Designing an antibody Fv against a DUF3489 domain-containing protein

The target is a DUF3489 domain-containing protein from Rhodospirillales, possibly a single domain of it.

Target sequence: MAPPPEKKDRRPRDSKQAQLIAMLKRPQGASINEIVSSFGWLPRTARGAIAGALKKKLGLNIVSEKIDSRRIYRIKE

Starting heavy chain (HC) and light chain (LC) variable domains, each numbered sequentially: VH: EVQLLESGGGLVQPGGSLRLSCAASGFTFGDDDLMWVRQAPGKGLEWVSGIYVRDDIIVYADSVKGRFTISRDNSKNTLYLQMNSLRAEDTAVYYCAYQKDPETDPRGIDIWGQGTMVTVSS VL: DIQMTQSPSTLSASVGDRVTITCRASQSVKNYFAWYQQKPGKAPKLLIYKASSLASGVPSRFSGSGSGTEFTLTISSLQPDDFATYYCQQEFKIPTFGQGTKVEIK

The predicted pose of the binder on its target:
Amino acid sequence: MAPPPEKKDRRPRDSKQAQLIAMLKRPQGASINEIVSSFGWLPRTARGAIAGALKKKLGLNIVSEKIDSRRIYRIKE
Amino acid sequence: EVQLLESGGGLVQPGGSLRLSCAASGFTFGDDDLMWVRQAPGKGLEWVSGIYVRDDIIVYADSVKGRFTISRDNSKNTLYLQMNSLRAEDTAVYYCAYQKDPETDPRGIDIWGQGTMVTVSS
Amino acid sequence: DIQMTQSPSTLSASVGDRVTITCRASQSVKNYFAWYQQKPGKAPKLLIYKASSLASGVPSRFSGSGSGTEFTLTISSLQPDDFATYYCQQEFKIPTFGQGTKVEIK
């Protein structure tokens, strides 16, 4: 029998990039405004992270669509 | 050729208001970012405000928040800066500027207007 | 706000000299960083974006390096057209500029 996992720290020690990926994997995705609010970044910084770090460097399949005049970004599998 | 031309500067008393305009020619604004940058006489550059058009987000420098309002009118291809409650420290040349969206051409601020002078003096 | 501090404030140099200007950010701005050139009575002109990418039409004698909190602009062989004021700028958060470095003829 494998020992049970011991996870006591409920705050993940994730990088900003890992946190961003987690936000985009949610069923509702995320808007730039939500990302800016979460990380304190400039809107261009958030868009650059999605386009550069996530799409180009990591090859993640990220889509966006307008919902109620807001653009929502989401990782598509 | 692509150009930005500012207008509406002038002399105004402290507490007064001015509205700056910036007309684009040779291109339309589209989804790229628009901003105002100012420079007091003999001083350095100070970013004032920007519209992050793709996401419809507006940001202000703390020094102007609550007094200045940035806006645009796409039908006139024009960016505006409404400046209220003006102070002597707002005296500067005001530049209109354009920056390409990172997804299409991630560059710095590569298109600047010639500037319009605002003088706030008794 | 992220404060950008340039060094030196003024630099005297001769045509042909190698010129180095530094810029320090009060916190990491990663590579969301640019250099601008400005001549009297004119708007700033973009030189370097993303810390090290040369803007279109800018001579190859200009180069940028650095990331995070320390950045350098180098002019490998100063030309008469390069006497101007240079500004660093971050755009990681609310954009801020350094105070400027004036490059003067010796």
């Amino acid at each position: 029998m494998a020992p049970p996992p011991e996870k006591k720290d409920r705050r993940p020690r994730d990088s900003k990039q890992a946190q961003l990926i987690a936000m985009l994997k949610r069923p509702q995705g995320a808007s730039i405004n939500e990302i800016v609010s979460s990380f304190g970044w400039l809107p261009r910084t958030a868009r650059g992270a999605i386009a550069g770090a996530l799409k180009k460097k990591l090859g993640l399949n990220i889509v966006s669509e307008k919902i109620d005049s807001r653009r929502i970004y989401r990782i598509k599998e | 050729e692509v150009q930005l031309l500012e207008s509406g500067g002038g002399l105004v008393q402290p507490g007064g208001s001015l509205r700056l305009s910036c007309a684009a020619s040779g291109f339309t604004f589209g989804d790229d970012d628009l901003m105002w940058v100012r420079q007091a006489p003999g001083k350095g550059l100070e970013w004032v405000s920007g519209i992050y058009v793709r996401d419809d987000i507006i940001v202000y420098a703390d020094s102007v928040k609550g007094r200045f309002t940035i806006s645009r009118d796409n039908s006139k291809n024009t960016l505006y800066l409404q400046m209220n409650s003006l102070r002597a420290e707002d005296t500067a040349v005001y530049y209109c500027a354009y920056q390409k969206d990172p997804e299409t051409d991630p560059r710095g601020i590569d298109i600047w207007g010639q500037g319009t002078m605002v003088t706030v003096s008794s | 706000d992220i404060q950008m501090t340039q060094s030196p404030s003024t630099l005297s140099a001769s045509v042909g000299d190698r010129v180095t200007i530094t810029c320090r950010a009060s916190q990491s701005v990663k590579n969301y960083f640019a250099w601008y050139q400005q001549k009297p009575g004119k708007a700033p002109k973009l030189l370097i974006y993303k810390a090290s990418s040369l803007a279109s039409g800018v001579p190859s004698r200009f180069s940028g390096s650095g990331s995070g909190t320390e950045f350098t602009l180098t002019i490998s062989s100063l030309q008469p057209d390069d006497f101007a004021t240079y500004y660093c700028q971050q755009e990681f958060k609310i954009p801020t500029f350094g105070q400027g470095t004036k490059v003067e003829i010796k």

Every structure and binding outcome here comes from computation, and nothing has been measured.

Problem 1. For the HC I57R variant, indicate the direction of any predicted change in binding to the target.

Solution. Sharply downward: predicted binding deteriorates greatly. In the starting design, HC I57 in CDR-H2 rests against target I32, N33 and P43, a largely nonpolar patch that suits a branched hydrocarbon side chain. With arginine there, the complex cannot be modelled with confidence, so the new contacts are unknown. A long, charged side chain probably fits this patch poorly, and it brings positive charge toward a site that already holds target R44 and R47. The starting design stays.

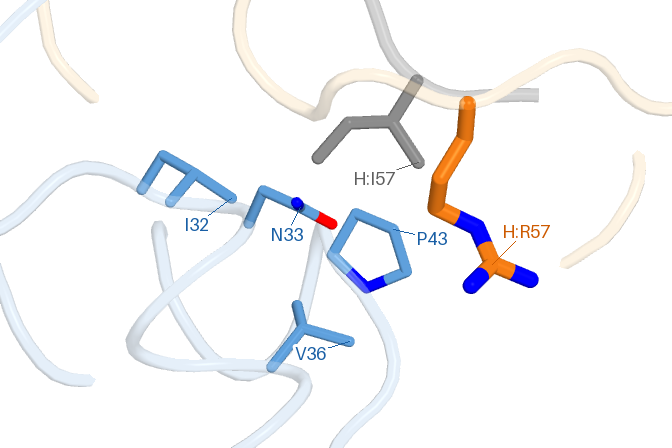
HC I57R beside target I32, N33, V36 and P43, with the old side chain gray, the new one orange and target residues blue. Dashes in these pictures mark polar contacts in a single prediction; a bond that most other predictions lack is treated as absent in the text.

Problem 2. After HC D33G/D55R, is the binder expected to attach to the target better than before?

Solution. No, it is expected to attach far less well. HC D33 in CDR-H1 forms salt bridges with target R44 and R47, while HC D55 in CDR-H2 pairs with R47 and lies against target I32. No reliable pose emerges for the variant. Glycine removes one negative charge and arginine reverses the other, which plausibly turns attraction to R47 into repulsion. This trial cannot apportion the loss between the substitutions, and both are dropped.

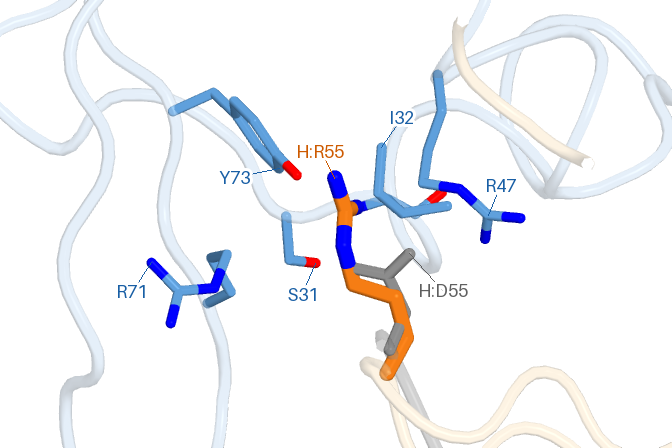
HC D55R near target I32, R47 and R71, with the variant laid onto the earlier design's pose.

Problem 3. Is HC D33Y/LC K93L predicted to be a help, a hindrance or neither for binding the target?

Solution. A large hindrance, by prediction. Tyrosine is bulky and neutral, so it cannot reproduce the salt bridges from HC D33 to target R44 and R47. LC K93 in CDR-L3 only grazes target G40 and L42, and leucine removes its charge. The variant's placement is too uncertain to reveal new contacts. Losing the aspartate is the likelier cause, given its larger role in the starting interface, but neither substitution is tested alone. Neither is kept.

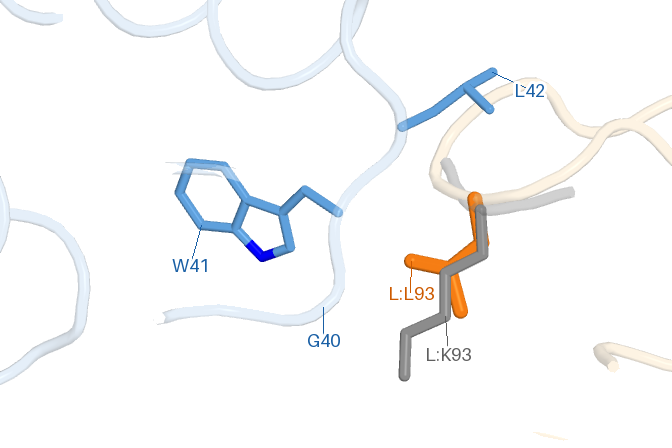
LC K93L near target G40, W41 and L42, with the variant laid onto the earlier design's pose.

Problem 4. Evaluate the effect of LC I94L/P95L on the computed affinity of the binder for the target.

Solution. Computed affinity decreases. Both residues sit in CDR-L3, where P95 lies against target L42 and I94 just brushes it. Leucine keeps both positions hydrophobic, yet the variant has no dependable pose. Proline restricts the backbone, so replacing it may disturb the loop shape that meets L42, although the change at 94 could also contribute. The starting design remains the best design so far.

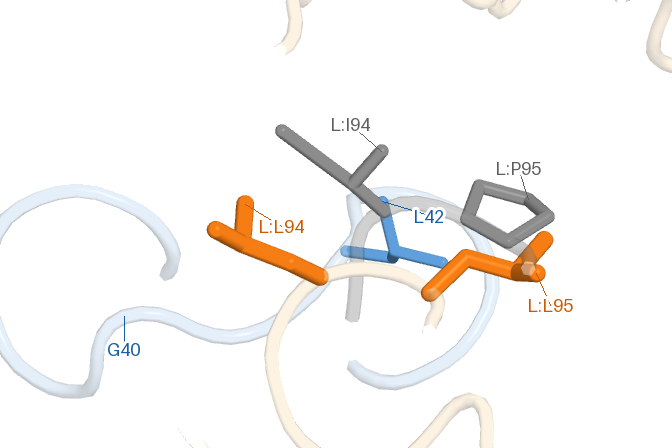
LC I94L/P95L with target G40 and L42.

Problem 5. What is the predicted verdict on HC Q99D?

Solution. Neutral, with predicted binding about unchanged. HC Q99 in CDR-H3 hydrogen-bonds to target R44 and packs against it. Aspartate replaces these contacts with a salt bridge to the same arginine. The charge is complementary, but the side chain is one carbon shorter, and the new attraction may only make up for the contacts given up. The substitution is not carried forward.

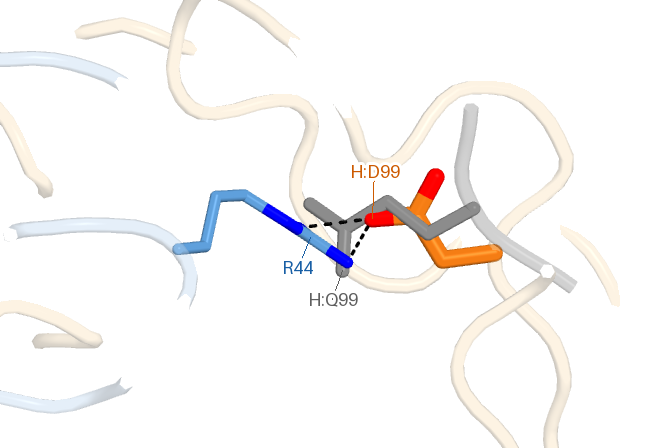
HC Q99D with target R44.

Problem 6. In which direction, if any, does modelled binding move for the HC D55T/D101Y variant?

Solution. Downward: modelled binding deteriorates. HC D55 in CDR-H2 and HC D101 in CDR-H3 each form a salt bridge with target R47, and D55 also touches target I32. Threonine and tyrosine can make hydrogen bonds, but neither supplies a negative charge. The variant cannot be placed confidently on the target. A reasonable inference is that R47 needs its acidic partners, though their separate contributions are unresolved. Both aspartates stay.

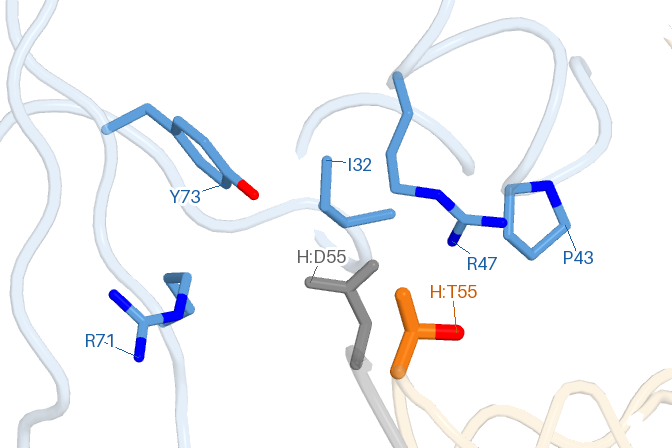
HC D55T near target I32, P43, R47 and R71.

Problem 7. Do the predictions have the binder attaching better after HC D33Y/LC F92H?

Solution. No, they have it attaching far less well. HC D33Y again removes a partner of target R44 and R47. LC F92 in CDR-L3 packs against target W41 and T45, and its backbone hydrogen-bonds to target L42 and T45. Histidine could in principle keep those backbone bonds, but its ring is smaller and more polar. No trustworthy pose is available to check this. Every variant lacking HC D33 has fared far worse, which points to that residue, though each carries a second substitution. The starting design is retained.

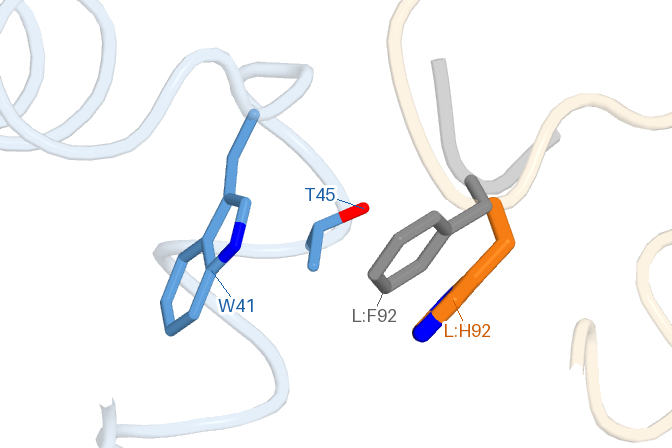
LC F92H with target W41 and T45.

Problem 8. Does HC E103D/D105E count as a help, a hindrance or neither for predicted binding?

Solution. A help, as predicted binding improves. These CDR-H3 substitutions keep the net charge while shortening one acidic side chain and lengthening another. HC E103 lies against target A51, whereas D103 lightly touches target R44 and R47. HC D105 has no steady contact with the target, whereas E105 makes a backbone hydrogen bond to R44. The loop seems to settle more favorably around the arginines, although neither substitution can be credited alone. Both are carried forward in the new best design so far.

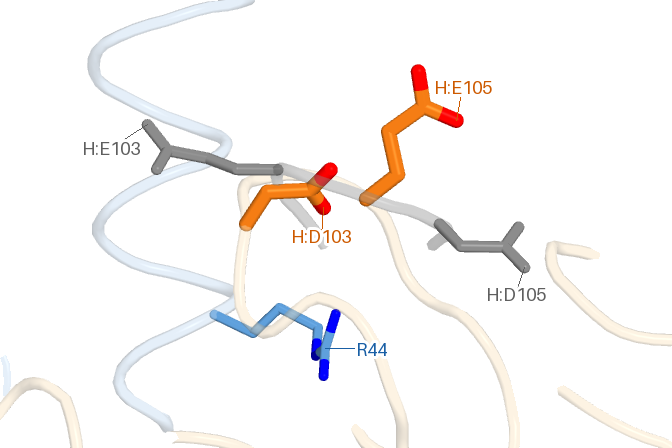
HC E103D/D105E with target R44, the old binder laid onto the new pose.

Problem 9. Evaluate what LC Y32F does to the expected affinity for the target.

Solution. Expected affinity decreases greatly. LC Y32 in CDR-L1 packs against target T45, and phenylalanine, which lacks only the hydroxyl, does the same. Elsewhere, the variant gains a salt bridge from HC D33 to target R47, packing of HC P106 against target R44, and a backbone hydrogen bond between LC E91 and T45. It loses the contact of LC K93 with target W41, and HC R54 is no longer close to the like-charged R47. These shifts do not explain so large a drop. The hydroxyl appears to matter for a reason the contacts do not show, and tyrosine stays.

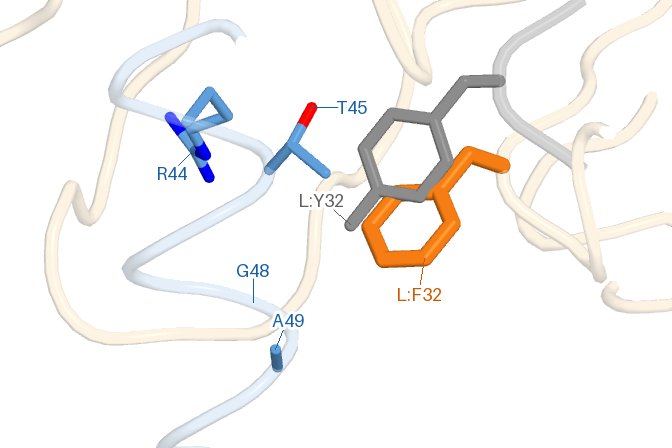
LC Y32F with target R44, T45, G48 and A49.

Problem 10. What verdict do the predictions give on HC P102D/T104V?

Solution. Favorable: predicted binding improves. In the best design so far, HC P102 in CDR-H3 makes a backbone hydrogen bond to target R47, while D102 only skims target R44. HC T104 lies against target R47 and A51, and the similarly sized but nonpolar V104 lies against R47 and G48. Elsewhere, HC I57 gains packing against target I32, LC Y32 gains packing against R44, and LC E91 gains a salt bridge to R44. Extra negative charge near the arginines and a less constrained loop may help the whole interface settle, but this trial does not separate the substitutions. Both join the best design so far.

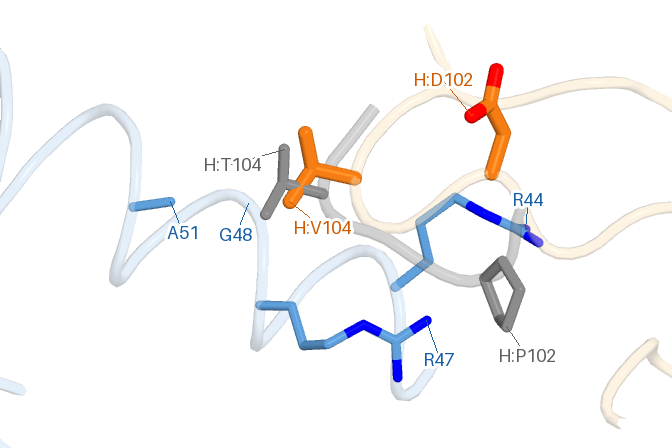
HC P102D/T104V with target R44, R47, G48 and A51.

Problem 11. Indicate the direction of any computed change in binding for HC I57F/LC F92L.

Solution. Downward: computed binding deteriorates. HC I57 touches target I32, N33 and P43, while the larger, flatter F57 keeps P43 and reaches target V36 but loses the other two. LC L92 preserves the backbone hydrogen bonds to target L42 and T45 and the packing against T45, but loses the contact that F92 makes with target W41. Both positions remain hydrophobic, so shape is the likely issue, at either one or both. The variant is set aside.

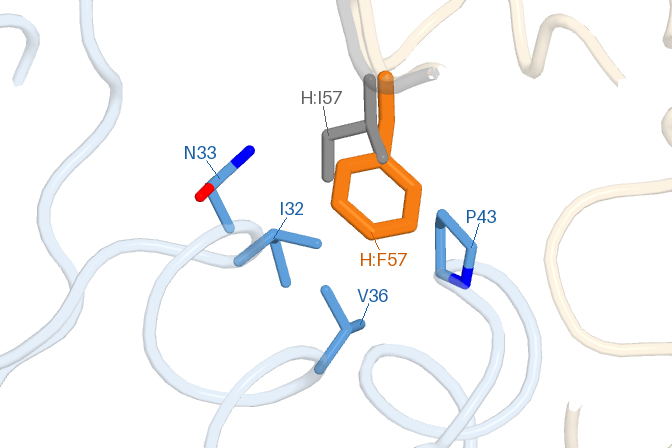
HC I57F with target I32, N33, V36 and P43.

Problem 12. With HC D55S/LC Y32G, is the binder predicted to attach better than before?

Solution. No, it is predicted to attach less well. HC D55 packs against target I32 and P43 and forms a salt bridge with target R47. Serine keeps the P43 contact, loses I32 and offers R47 an uncharged hydrogen bond. LC Y32 lies against target R44 and T45, whereas glycine, with no side chain, makes no lasting contact. Either the lost charge or the missing ring could account for the decline. Neither substitution is kept.

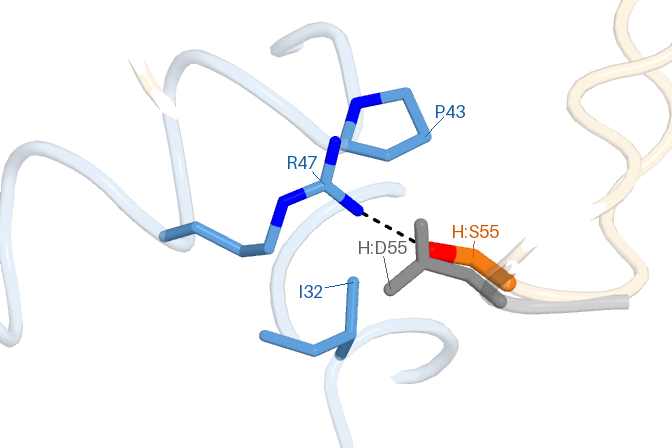
HC D55S with target I32, P43 and R47.

Problem 13. Is HC Q99E a help, a hindrance or neither for modelled binding?

Solution. A help: modelled binding improves. In the best design so far, HC Q99 makes only marginal contact with target R44. Glutamate has nearly the same shape, adds a negative charge and forms a salt bridge with that arginine. As the only substitution, it earns the credit. Aspartate also made this bridge in trial 5, without a gain, so glutamate's longer reach may matter. However, CDR-H3 has changed since then, and the glutamine had more contact to lose in that trial. HC E99 is carried forward.

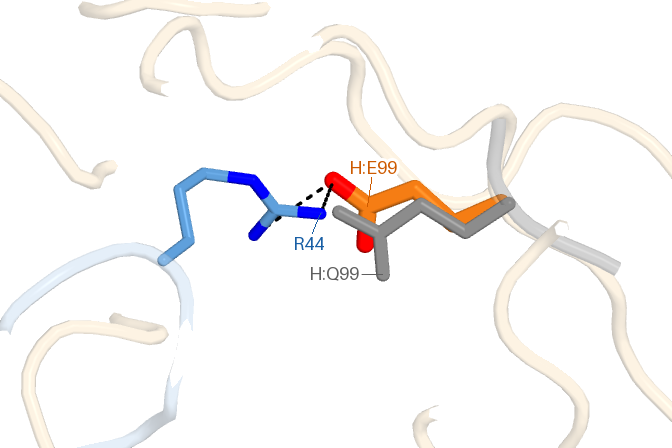
HC Q99E with target R44.

Problem 14. Evaluate the effect of HC V104T on predicted affinity.

Solution. There is no discernible effect on predicted affinity. Restoring threonine swaps a methyl group for a hydroxyl, and both side chains rest against target R47 and G48. The position seems to accept a small branched residue whether polar or not. This suggests that HC P102D supplied more of the gain in trial 10, although HC E99 was absent then. Valine stays.

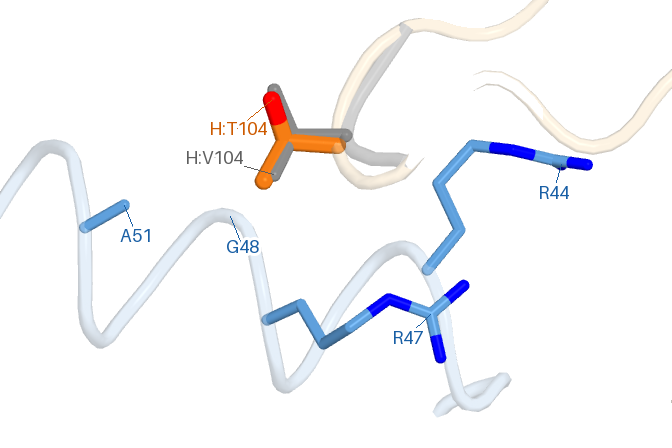
HC V104T with target R44, R47, G48 and A51.

Problem 15. What is the computed verdict on HC Y52N/I57D?

Solution. Strongly unfavorable, with much weaker computed binding. In CDR-H2, HC Y52 covers target L42 and P43, and HC I57 now contacts target I32, N33, V36 and P43. Asparagine and aspartate put small polar groups against this mostly nonpolar surface, and the variant yields no credible pose. Lost hydrophobic packing is the probable cause, with the share of each substitution unknown. Added negative charge is evidently not enough to rescue it, and the variant is dropped.

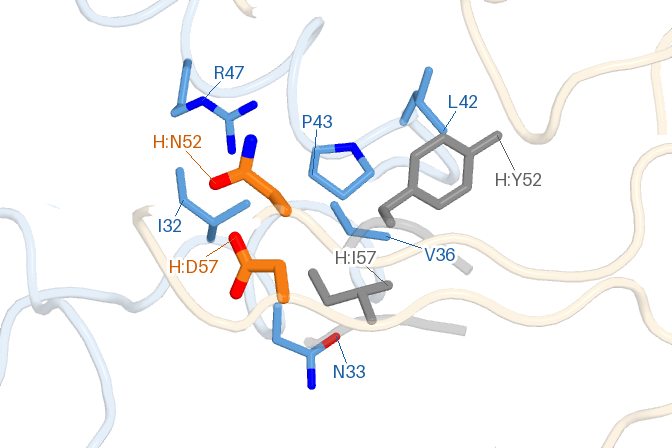
HC Y52N/I57D with target I32, N33, V36, L42, P43 and R47.

The best design overall comes from trial 13 and carries HC Q99E/P102D/E103D/T104V/D105E, all in CDR-H3. It is predicted to bind far better than the starting design, and its interface is modelled with confidence.

Final sequences: VH: EVQLLESGGGLVQPGGSLRLSCAASGFTFGDDDLMWVRQAPGKGLEWVSGIYVRDDIIVYADSVKGRFTISRDNSKNTLYLQMNSLRAEDTAVYYCAYEKDDDVEPRGIDIWGQGTMVTVSS VL: DIQMTQSPSTLSASVGDRVTITCRASQSVKNYFAWYQQKPGKAPKLLIYKASSLASGVPSRFSGSGSGTEFTLTISSLQPDDFATYYCQQEFKIPTFGQGTKVEIK

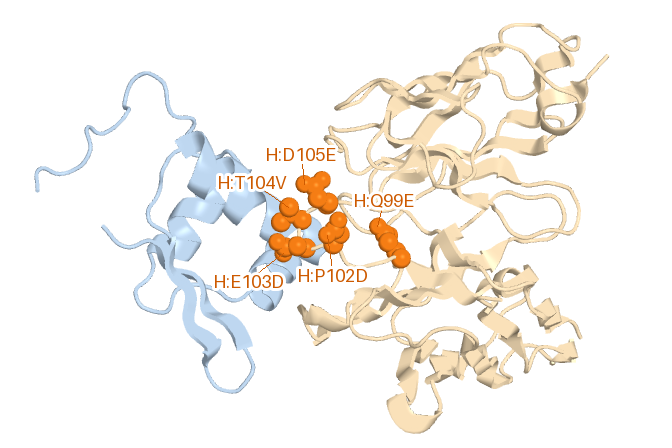
The whole final complex, with the target pale blue, the binder pale orange and side chains that differ from the start as orange spheres.

The predictions favor a binder that surrounds the target's two helical arginines with acidic side chains. Target R44 pairs with HC D33, HC E99 and LC E91, and takes a backbone hydrogen bond from HC E105. Target R47 pairs with HC D55, D101 and D103. CDR-H3 is where the predicted gains arise, with glutamate favored at HC 99 and either valine or threonine acceptable at HC 104.

Beside this charged center, the predictions favor well-fitted nonpolar contacts: isoleucine at HC 57 against target I32, N33, V36 and P43, tyrosine at HC 52 against target L42 and P43, phenylalanine at LC 92 against target W41 and T45, and proline at LC 95 against L42. LC 32, next to target R44 and T45, needs tyrosine with its hydroxyl intact.

They disfavor removing or reversing the charges that face the arginines, placing charged residues at HC 57, and assuming that one hydrophobic side chain can stand in for another. The evidence against HC I57R and LC Y32F is the most direct, since the other predicted losses come from paired substitutions.